A histidine on an exposed loop was the landmark of this site. It belonged to the target, the phosphocarrier protein NPr from Alphaproteobacteria, which relays a phosphoryl group on such a histidine. The binder was an 86-residue minibinder, edited by a script in rounds, each starting from the best design so far, the parent. All structures and changes in binding described here were computed, and none was observed in an experiment.

The target sequence was: MRRTAWQATVAEPAIQPVPHRMDVGIVNQRGLHARAAAKFVTVAEKFDAGVDVTHAGMTVSGHSIMGLMMLGAGRGETITITTTGPQGPQALAALARLVGAGFDEDD

The starting binder was: SDEEDEAEAEQDLKELLETPGATNSMLLQLMLLYATRFAKKGMDVKKGRERLLEILKEKGLPDDRYNDVKEKSKKIVDDVIAKANQ

Here is the predicted structure of the unmutated complex.
């Protein structure tokens, strides 16, 4: 009689989600208005990433145009972009570039 | 004023439509934002929706996209009004 107890192969610890975070200044005159928010969402949707945006203590999804507009972030103010997920770092870099470039608007 | 809020909603919709890659989901989120604001101010939410739909048609939104927004925005407006009446 043989008792075989296979220990399950211990999986290497999964990489825990590591949030990536950057504070970015709003530089375009109209701030997070409808066109800017749409550009932000369009870029965010390109990545397999969770995106949160924080301003003045309020946090919204970076995938929500309504949420982004409700933040009310204007020129000279700072937002915090937090990304997670498999493409979190890439999403953060792209979004920070977009915001820092004034959403490619000619002021 | 009511006229300023209406003009803001119309301007934001036009800007969104001019933005490459704008989706129906984005249009509907914008319509929800303004429906909610109109309801809180006691403005005519149904008339606001009708005006925004007119703009979508004037700007040439393809029929399949227009019909989708028209159908879904009705549910949005009905829900906003129902909540405002609670």
């Amino acid at each position: 009689m043989r008792r075989t107890a296979w220990q399950a192969t211990v999986a290497e610890p999964a990489i825990q989600p590591v949030p990536h975070r950057m504070d970015v200044g709003i530089v375009n005159q109209r701030g997070l208005h409808a066109r800017a928010a749409a550009k932000f969402v369009t870029v965010a949707e390109k990545f397999d990433a969770g995106v949160d945006v924080t301003h003045a203590g309020m946090t919204v999804s970076g995938h929500s145009i309504m949420g982004l507009m409700m933040l009310g972030a204007g020129r000279g103010e700072t937002i915090t972009i937090t990304t997670t997920g498999p493409q979190g770092p890439q999403a953060l870099a792209a979004l920070a570039r977009l915001v820092g470039a004034g959403f490619d608007e000619d002021d | 004023s009511d006229e300023e809020d209406e003009a803001e909603a119309e301007q934001d919709l036009k800007e969104l439509l001019e933005t490459p890659g704008a989706t129906n989901s984005m249009l509907l989120q914008l319509m929800l934002l303004y429906a909610t604001r109109f309801a809180k101010k006691g403005m005519d939410v149904k008339k606001g929706r009708e005006r925004l739909l007119e703009i979508l048609k004037e700007k040439g939104l393809p029929d399949d996209r227009y019909n989708d927004v028209k159908e879904k925005s009705k549910k949005i407006v009905d829900d906003v009004i129902a909540k405002a009446n609670q």

In the starting model, Glu15 on the binder's first helix hydrogen-bonded to that histidine, His33, and formed a salt bridge with target Arg30. Binder Asp12 and Leu16 rested against target Ala34 and Ile65, respectively. From the second helix, Met26, Leu30, Leu32 and Leu33 covered a hydrophobic target patch of Val41, Ile65, Met66, Met69 and Met70, while binder Gln29 made hydrogen bonds at its edge.

Round one changed Asp12 to Pro and Gln29 to Val, and the result was a large predicted loss. In the parent, Asp12 touched target Ala34, and Gln29 hydrogen-bonded to target Ser64 and the backbone of Ile65 and Met66. The variant could not be placed reliably on the target. Valine cannot make those side-chain bonds, and proline tends to break a helix, so either could have been responsible.

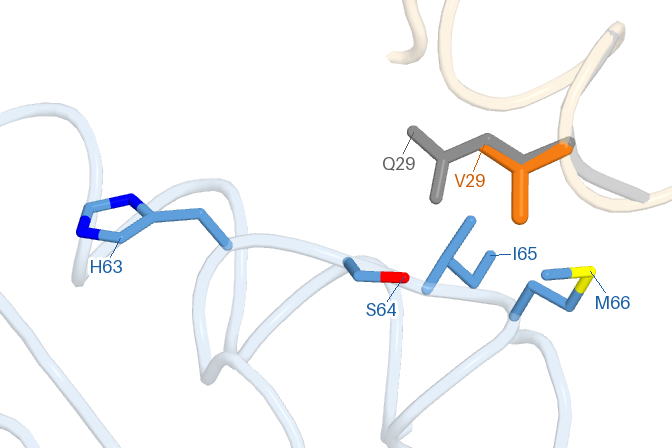
Gln29 to Val is laid onto the parent's pose, with the old side chain gray, the new one orange, and target His63, Ser64, Ile65 and Met66 blue. Throughout, dashed lines are the polar contacts of just the one model drawn; the text follows the consensus of the predictions, so the two can differ.

Round two changed Thr19 to Val and Asp68 to Glu. This design ranked better and became the parent. Thr19, in a binder loop, had only grazed target Arg35, Ala38 and Lys39, whereas valine settled against Arg35 and Ala38, and binder Glu15 also gained contact with Arg35. Trading a hydroxyl for a methyl plausibly suited the alanine and the arginine's hydrocarbon stem. Binder position 68 made no lasting target contact in either form, though the replacements were not tested separately.

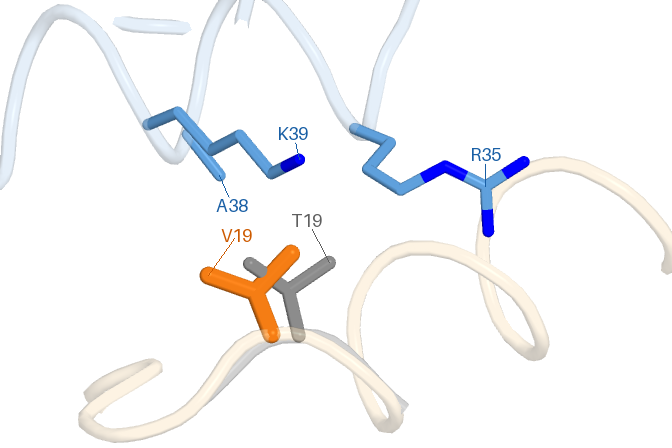
Thr19 to Val is shown beside target Arg35, Ala38 and Lys39.

Round three tried Glu15 to Asp, Met26 to Arg and Leu33 to Phe, which the calculation strongly disfavored. The parent's Glu15 reached target Arg30, His33 and Arg35, its Met26 lay against Ala38, Val41 and Ile65, and its Leu33 against Met66 and Met69. No dependable arrangement emerged for the variant. A shortened acid, a positive charge on a nonpolar surface and a bulky ring were all possible causes.

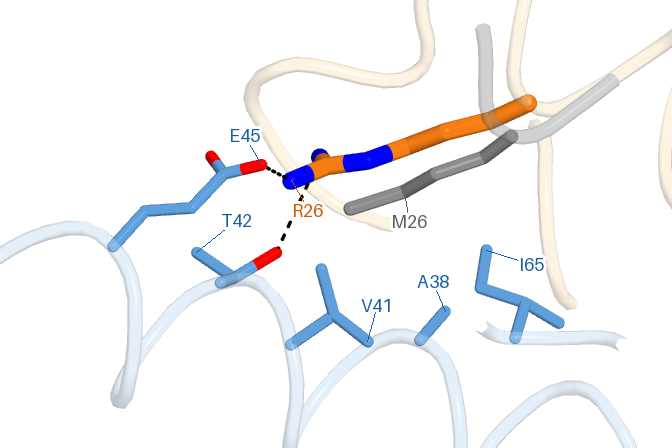
Met26 to Arg is shown with target Ala38, Val41, Thr42, Glu45 and Ile65.

In round four, Glu15 to Asp came with Glu18 to Tyr, and predicted binding was reduced. Both glutamates had formed salt bridges with target Arg35, and Glu15 also paired with Arg30. The new contacts were uncertain, but shortening one acid and removing the other probably left those arginines less well matched.

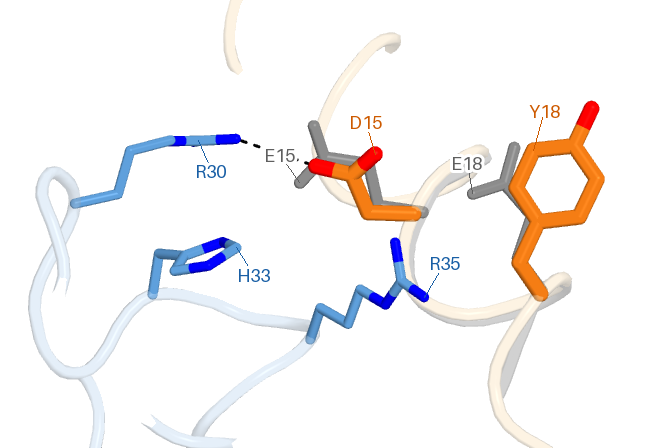
Glu15 to Asp and Glu18 to Tyr appear with target Arg30, His33 and Arg35.

Round five combined Val19 to Ile with Gln29 to Glu, and ranked far worse. The model could not settle how this variant sat. Isoleucine may have crowded the spot where valine met target Arg35 and Ala38, while glutamate brought a charge to where a neutral amide had bonded with target Ser64 and the adjoining backbone.

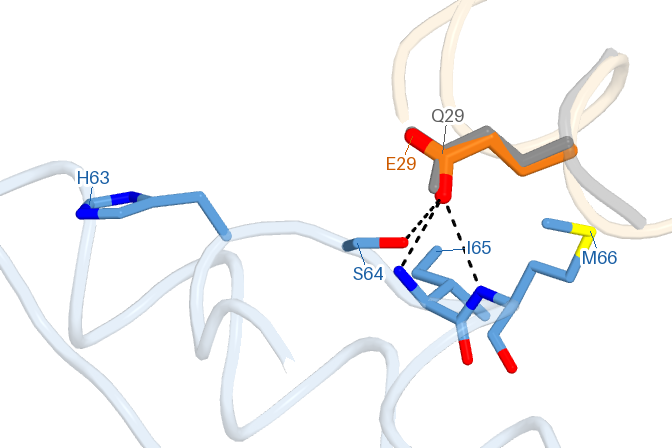
Gln29 to Glu is shown near target His63, Ser64, Ile65 and Met66.

Glu18 to Tyr and Gln29 to Val, in round six, were predicted to destabilize the complex greatly. With no trustworthy structure to inspect, the likely explanation lay in what had been removed: the acid that paired with target Arg35, and the amide that bonded to target Ser64, Ile65 and Met66.

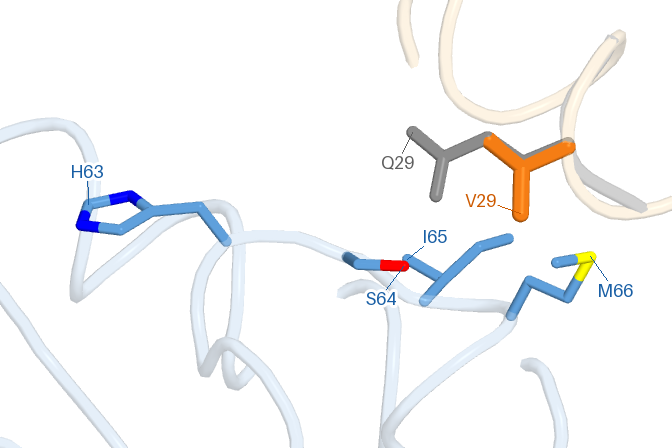
Gln29 to Val is overlaid on the parent's pose beside target Ser64, Ile65 and Met66.

Round seven changed Val19 to Asp and Leu32 to Met, and predicted binding was sharply reduced. Val19 had leaned on target Arg35 and Ala38, and Leu32 on target Met66, but the variant's placement was unresolved. An acid near an arginine might look attractive, yet burying its charge against an alanine would be costly. The methionine's share could not be separated.

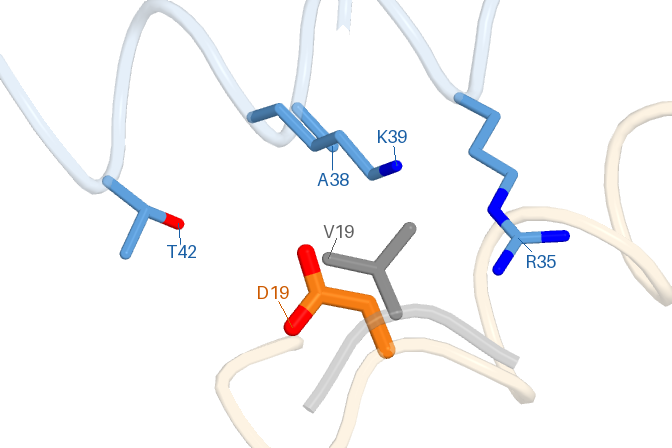
Val19 to Asp appears alongside target Arg35, Ala38, Lys39 and Thr42.

Round eight brought Asp12 to Leu and Leu33 to Tyr, for a large predicted loss. In this parent, Asp12 formed a salt bridge with target Arg30 besides touching Ala34, and leucine could not supply that charge. Tyrosine put a large, polar-tipped ring where Leu33 had met target Met66 and Met69. Both explanations remained inferences, since no reliable complex was obtained.

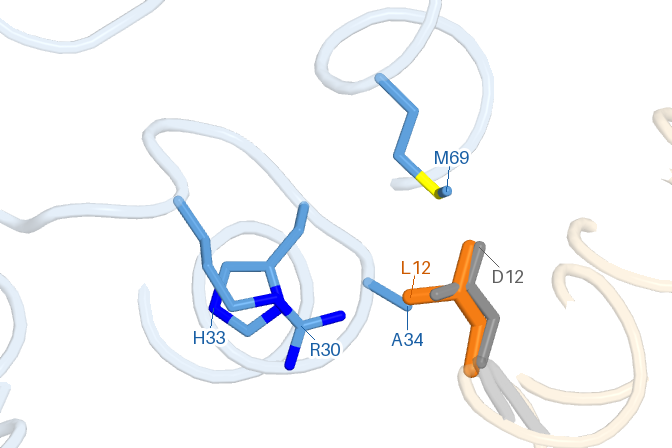
Asp12 to Leu is laid onto the parent's pose with target Arg30, His33, Ala34 and Met69.

Round nine paired Gln29 to Glu with Leu32 to Lys, and the design ranked worse. Glu29 kept the hydrogen bonds to target Ser64 and the backbone of Ile65 and Met66, and Lys32 still touched Met66 as leucine had. The contacts therefore did not explain the result, although moving charged groups out of water onto a greasy surface may have carried a penalty.

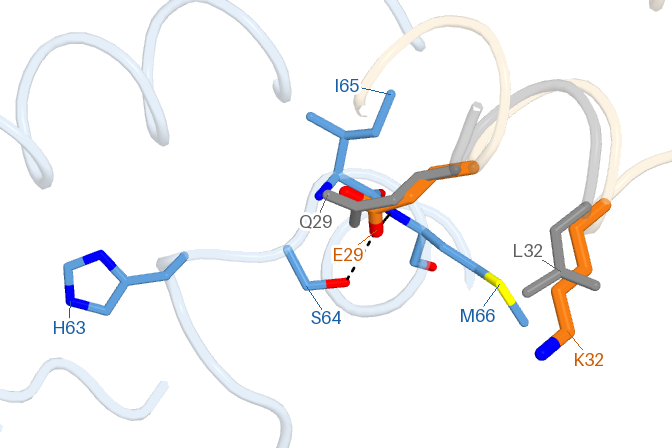
Gln29 to Glu and Leu32 to Lys are shown with target His63, Ser64, Ile65 and Met66.

Round ten introduced Glu15 to Gln, Met26 to His and Gln29 to Trp. The calculation heavily disfavored this set and found no convincing way to seat it. Position 15 lost the charge that had paired with target Arg30 and Arg35, and histidine replaced a flexible chain beside target Ala38, Val41 and Ile65. Tryptophan was also unlikely to reproduce glutamine's hydrogen bonds around target Ser64.

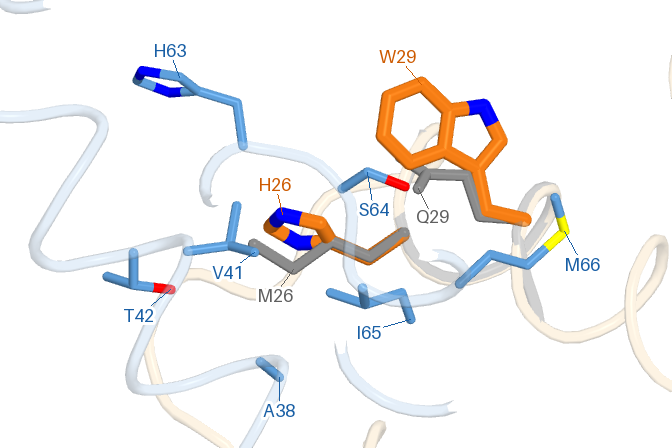
Gln29 to Trp and Met26 to His are overlaid on the parent's pose near target Ala38, Val41, Ser64, Ile65 and Met66.

With Gln29 to Phe and Leu33 to Phe, round eleven ranked far worse. These positions lay one helical turn apart, and both had contacted target Met66. The variant's geometry was uncertain, but the two rigid rings may have crowded that methionine, and phenylalanine had no way to make the hydrogen bonds of Gln29.

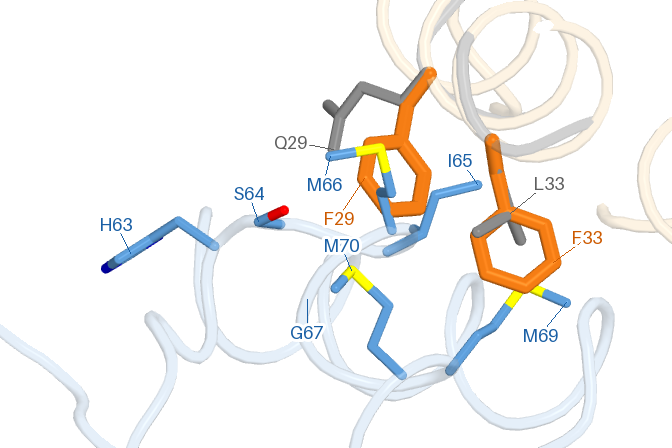
Gln29 to Phe and Leu33 to Phe are laid onto the parent's pose by target Ser64, Ile65, Met66, Met69 and Met70.

Round twelve changed Met26 to Glu, Leu33 to Met and Glu50 to Asp. The result was a large predicted gain, and all three were carried forward. The binder shifted on the target. Position 26 left target Ala38, Val41 and Ile65 to lie against Met66, position 33 moved from target Met66 and Met69 to Met69 and Met70, and position 50 stayed out of the interface.

Elsewhere, binder Gln11 now met target Arg30, and binder Asp12 gained a hydrogen bond to the backbone of Ala34 and contact with Met69. In exchange, Val19 left target Arg35, and Gln29 gave up its bonds to target Ser64 and the Ile65 backbone. A flexible methionine may have fitted well among the target's own methionines, but the predicted benefit seemed to involve the whole new seating, and no single replacement could be credited.

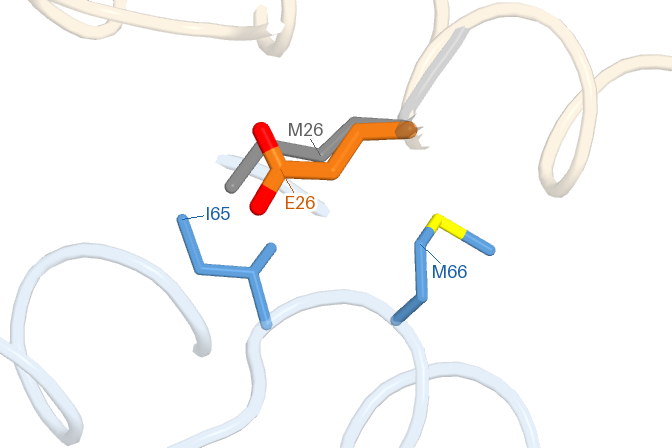
Met26 to Glu is shown with target Ile65 and Met66, with the old binder laid onto the new pose.

Round thirteen tried Ala22 to Ile and Ser25 to Glu. Predicted binding improved, and this design became the parent. Neither position, one in a loop and one in the second helix, held a steady target contact before or after. Binder Leu16, however, gained contact with target Ala34 and Met66. An indirect adjustment of the helices was possible, but the contacts did not reveal a cause.

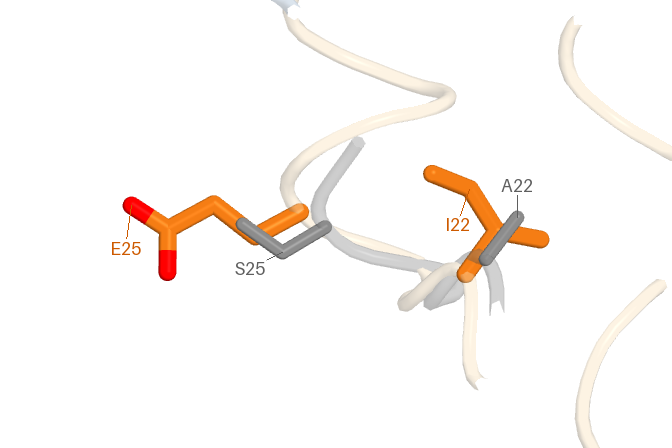
Ala22 to Ile and Ser25 to Glu are shown with no target residue near enough to draw.

Round fourteen changed Val19 to Leu, Leu30 to Met and Arg37 to Gly, a combination predicted to destabilize the complex severely. Position 19 moved from target Ile65 to Ala38, and position 30 kept target Met66 but lost Met69. Arg37 had only brushed target Met69 and Gly72, and glycine made no lasting contact. A new salt bridge from binder Glu8 to target Arg30 did not compensate. Thinner coverage of the hydrophobic patch, or a helix loosened by glycine, could have accounted for this.

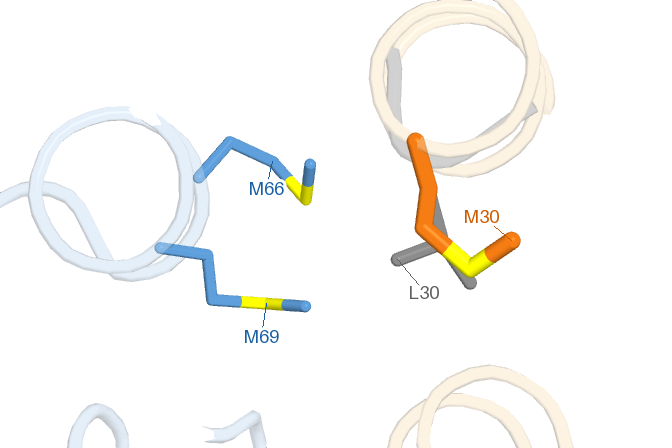
Leu30 to Met appears with target Met66 and Met69.

In round fifteen, Leu16 to Tyr, Gln29 to Met and Met33 to Tyr greatly reduced predicted binding. The parent's Leu16 had fitted against target Ala34 and Met66, its Gln29 against Met66, and its Met33 against Met69 and Met70. The variant had no well-defined position on the target, perhaps because the tyrosines were too bulky and polar for those spaces.

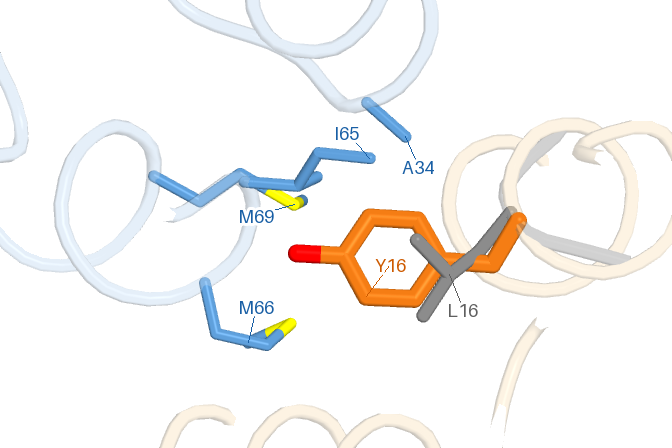
Leu16 to Tyr is overlaid on the parent's pose with target Ala34, Ile65, Met66 and Met69.

Round sixteen combined Glu6 to Asp with Met33 to Val, and ranked far worse. The new contacts could not be established. Since Glu6 had made no steady target contact, suspicion fell on valine, which is less comfortable in a helix and was probably too short to reach target Met69 and Met70 as methionine had.

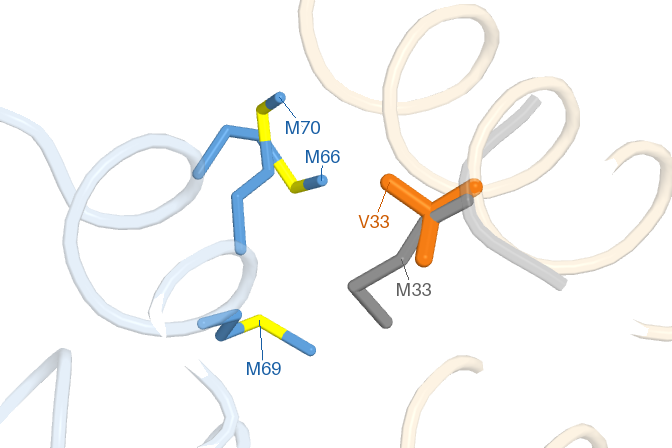
Met33 to Val is shown beside target Met66, Met69 and Met70.

The best design overall was the one from round thirteen, which ranked far better than the start and had a confidently modelled interface. It carried Thr19 to Val, Ala22 to Ile, Ser25 to Glu, Met26 to Glu, Leu33 to Met, Glu50 to Asp and Asp68 to Glu.

Its sequence was: SDEEDEAEAEQDLKELLEVPGITNEELLQLMLMYATRFAKKGMDVKKGRDRLLEILKEKGLPDDRYNEVKEKSKKIVDDVIAKANQ

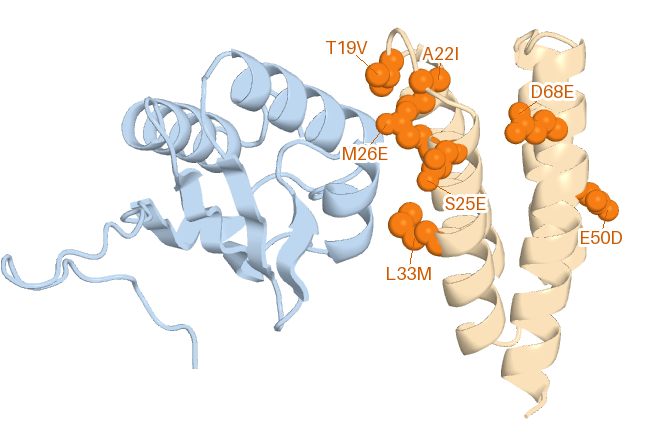
The whole final complex is shown with the target pale blue, the binder pale orange, and side chains that differ from the start as orange spheres.

So what did this target want from a binder? Around target Arg30, His33 and Arg35, the predictions favored acids on the binder's first helix: Asp12 and the longer Glu15, making salt bridges and backbone hydrogen bonds, with Gln11 alongside. Over target Ala34, Ile65, Met66, Met69 and Met70, they favored nonaromatic hydrophobic side chains, namely binder Leu16, a compact Val19, Leu30 and a long, flexible Met33. Binder Glu26 and a neutral Gln29 completed the cover of target Met66.

The calculation disfavored designs that removed or shortened the first helix's interface acids, replaced Gln29, put aromatic rings at binder positions 16, 29 or 33, shortened position 33 to valine, or brought proline or glycine into the contacting helices. Because every replacement came with others, these predicted preferences were firmer for the combinations than for any one residue.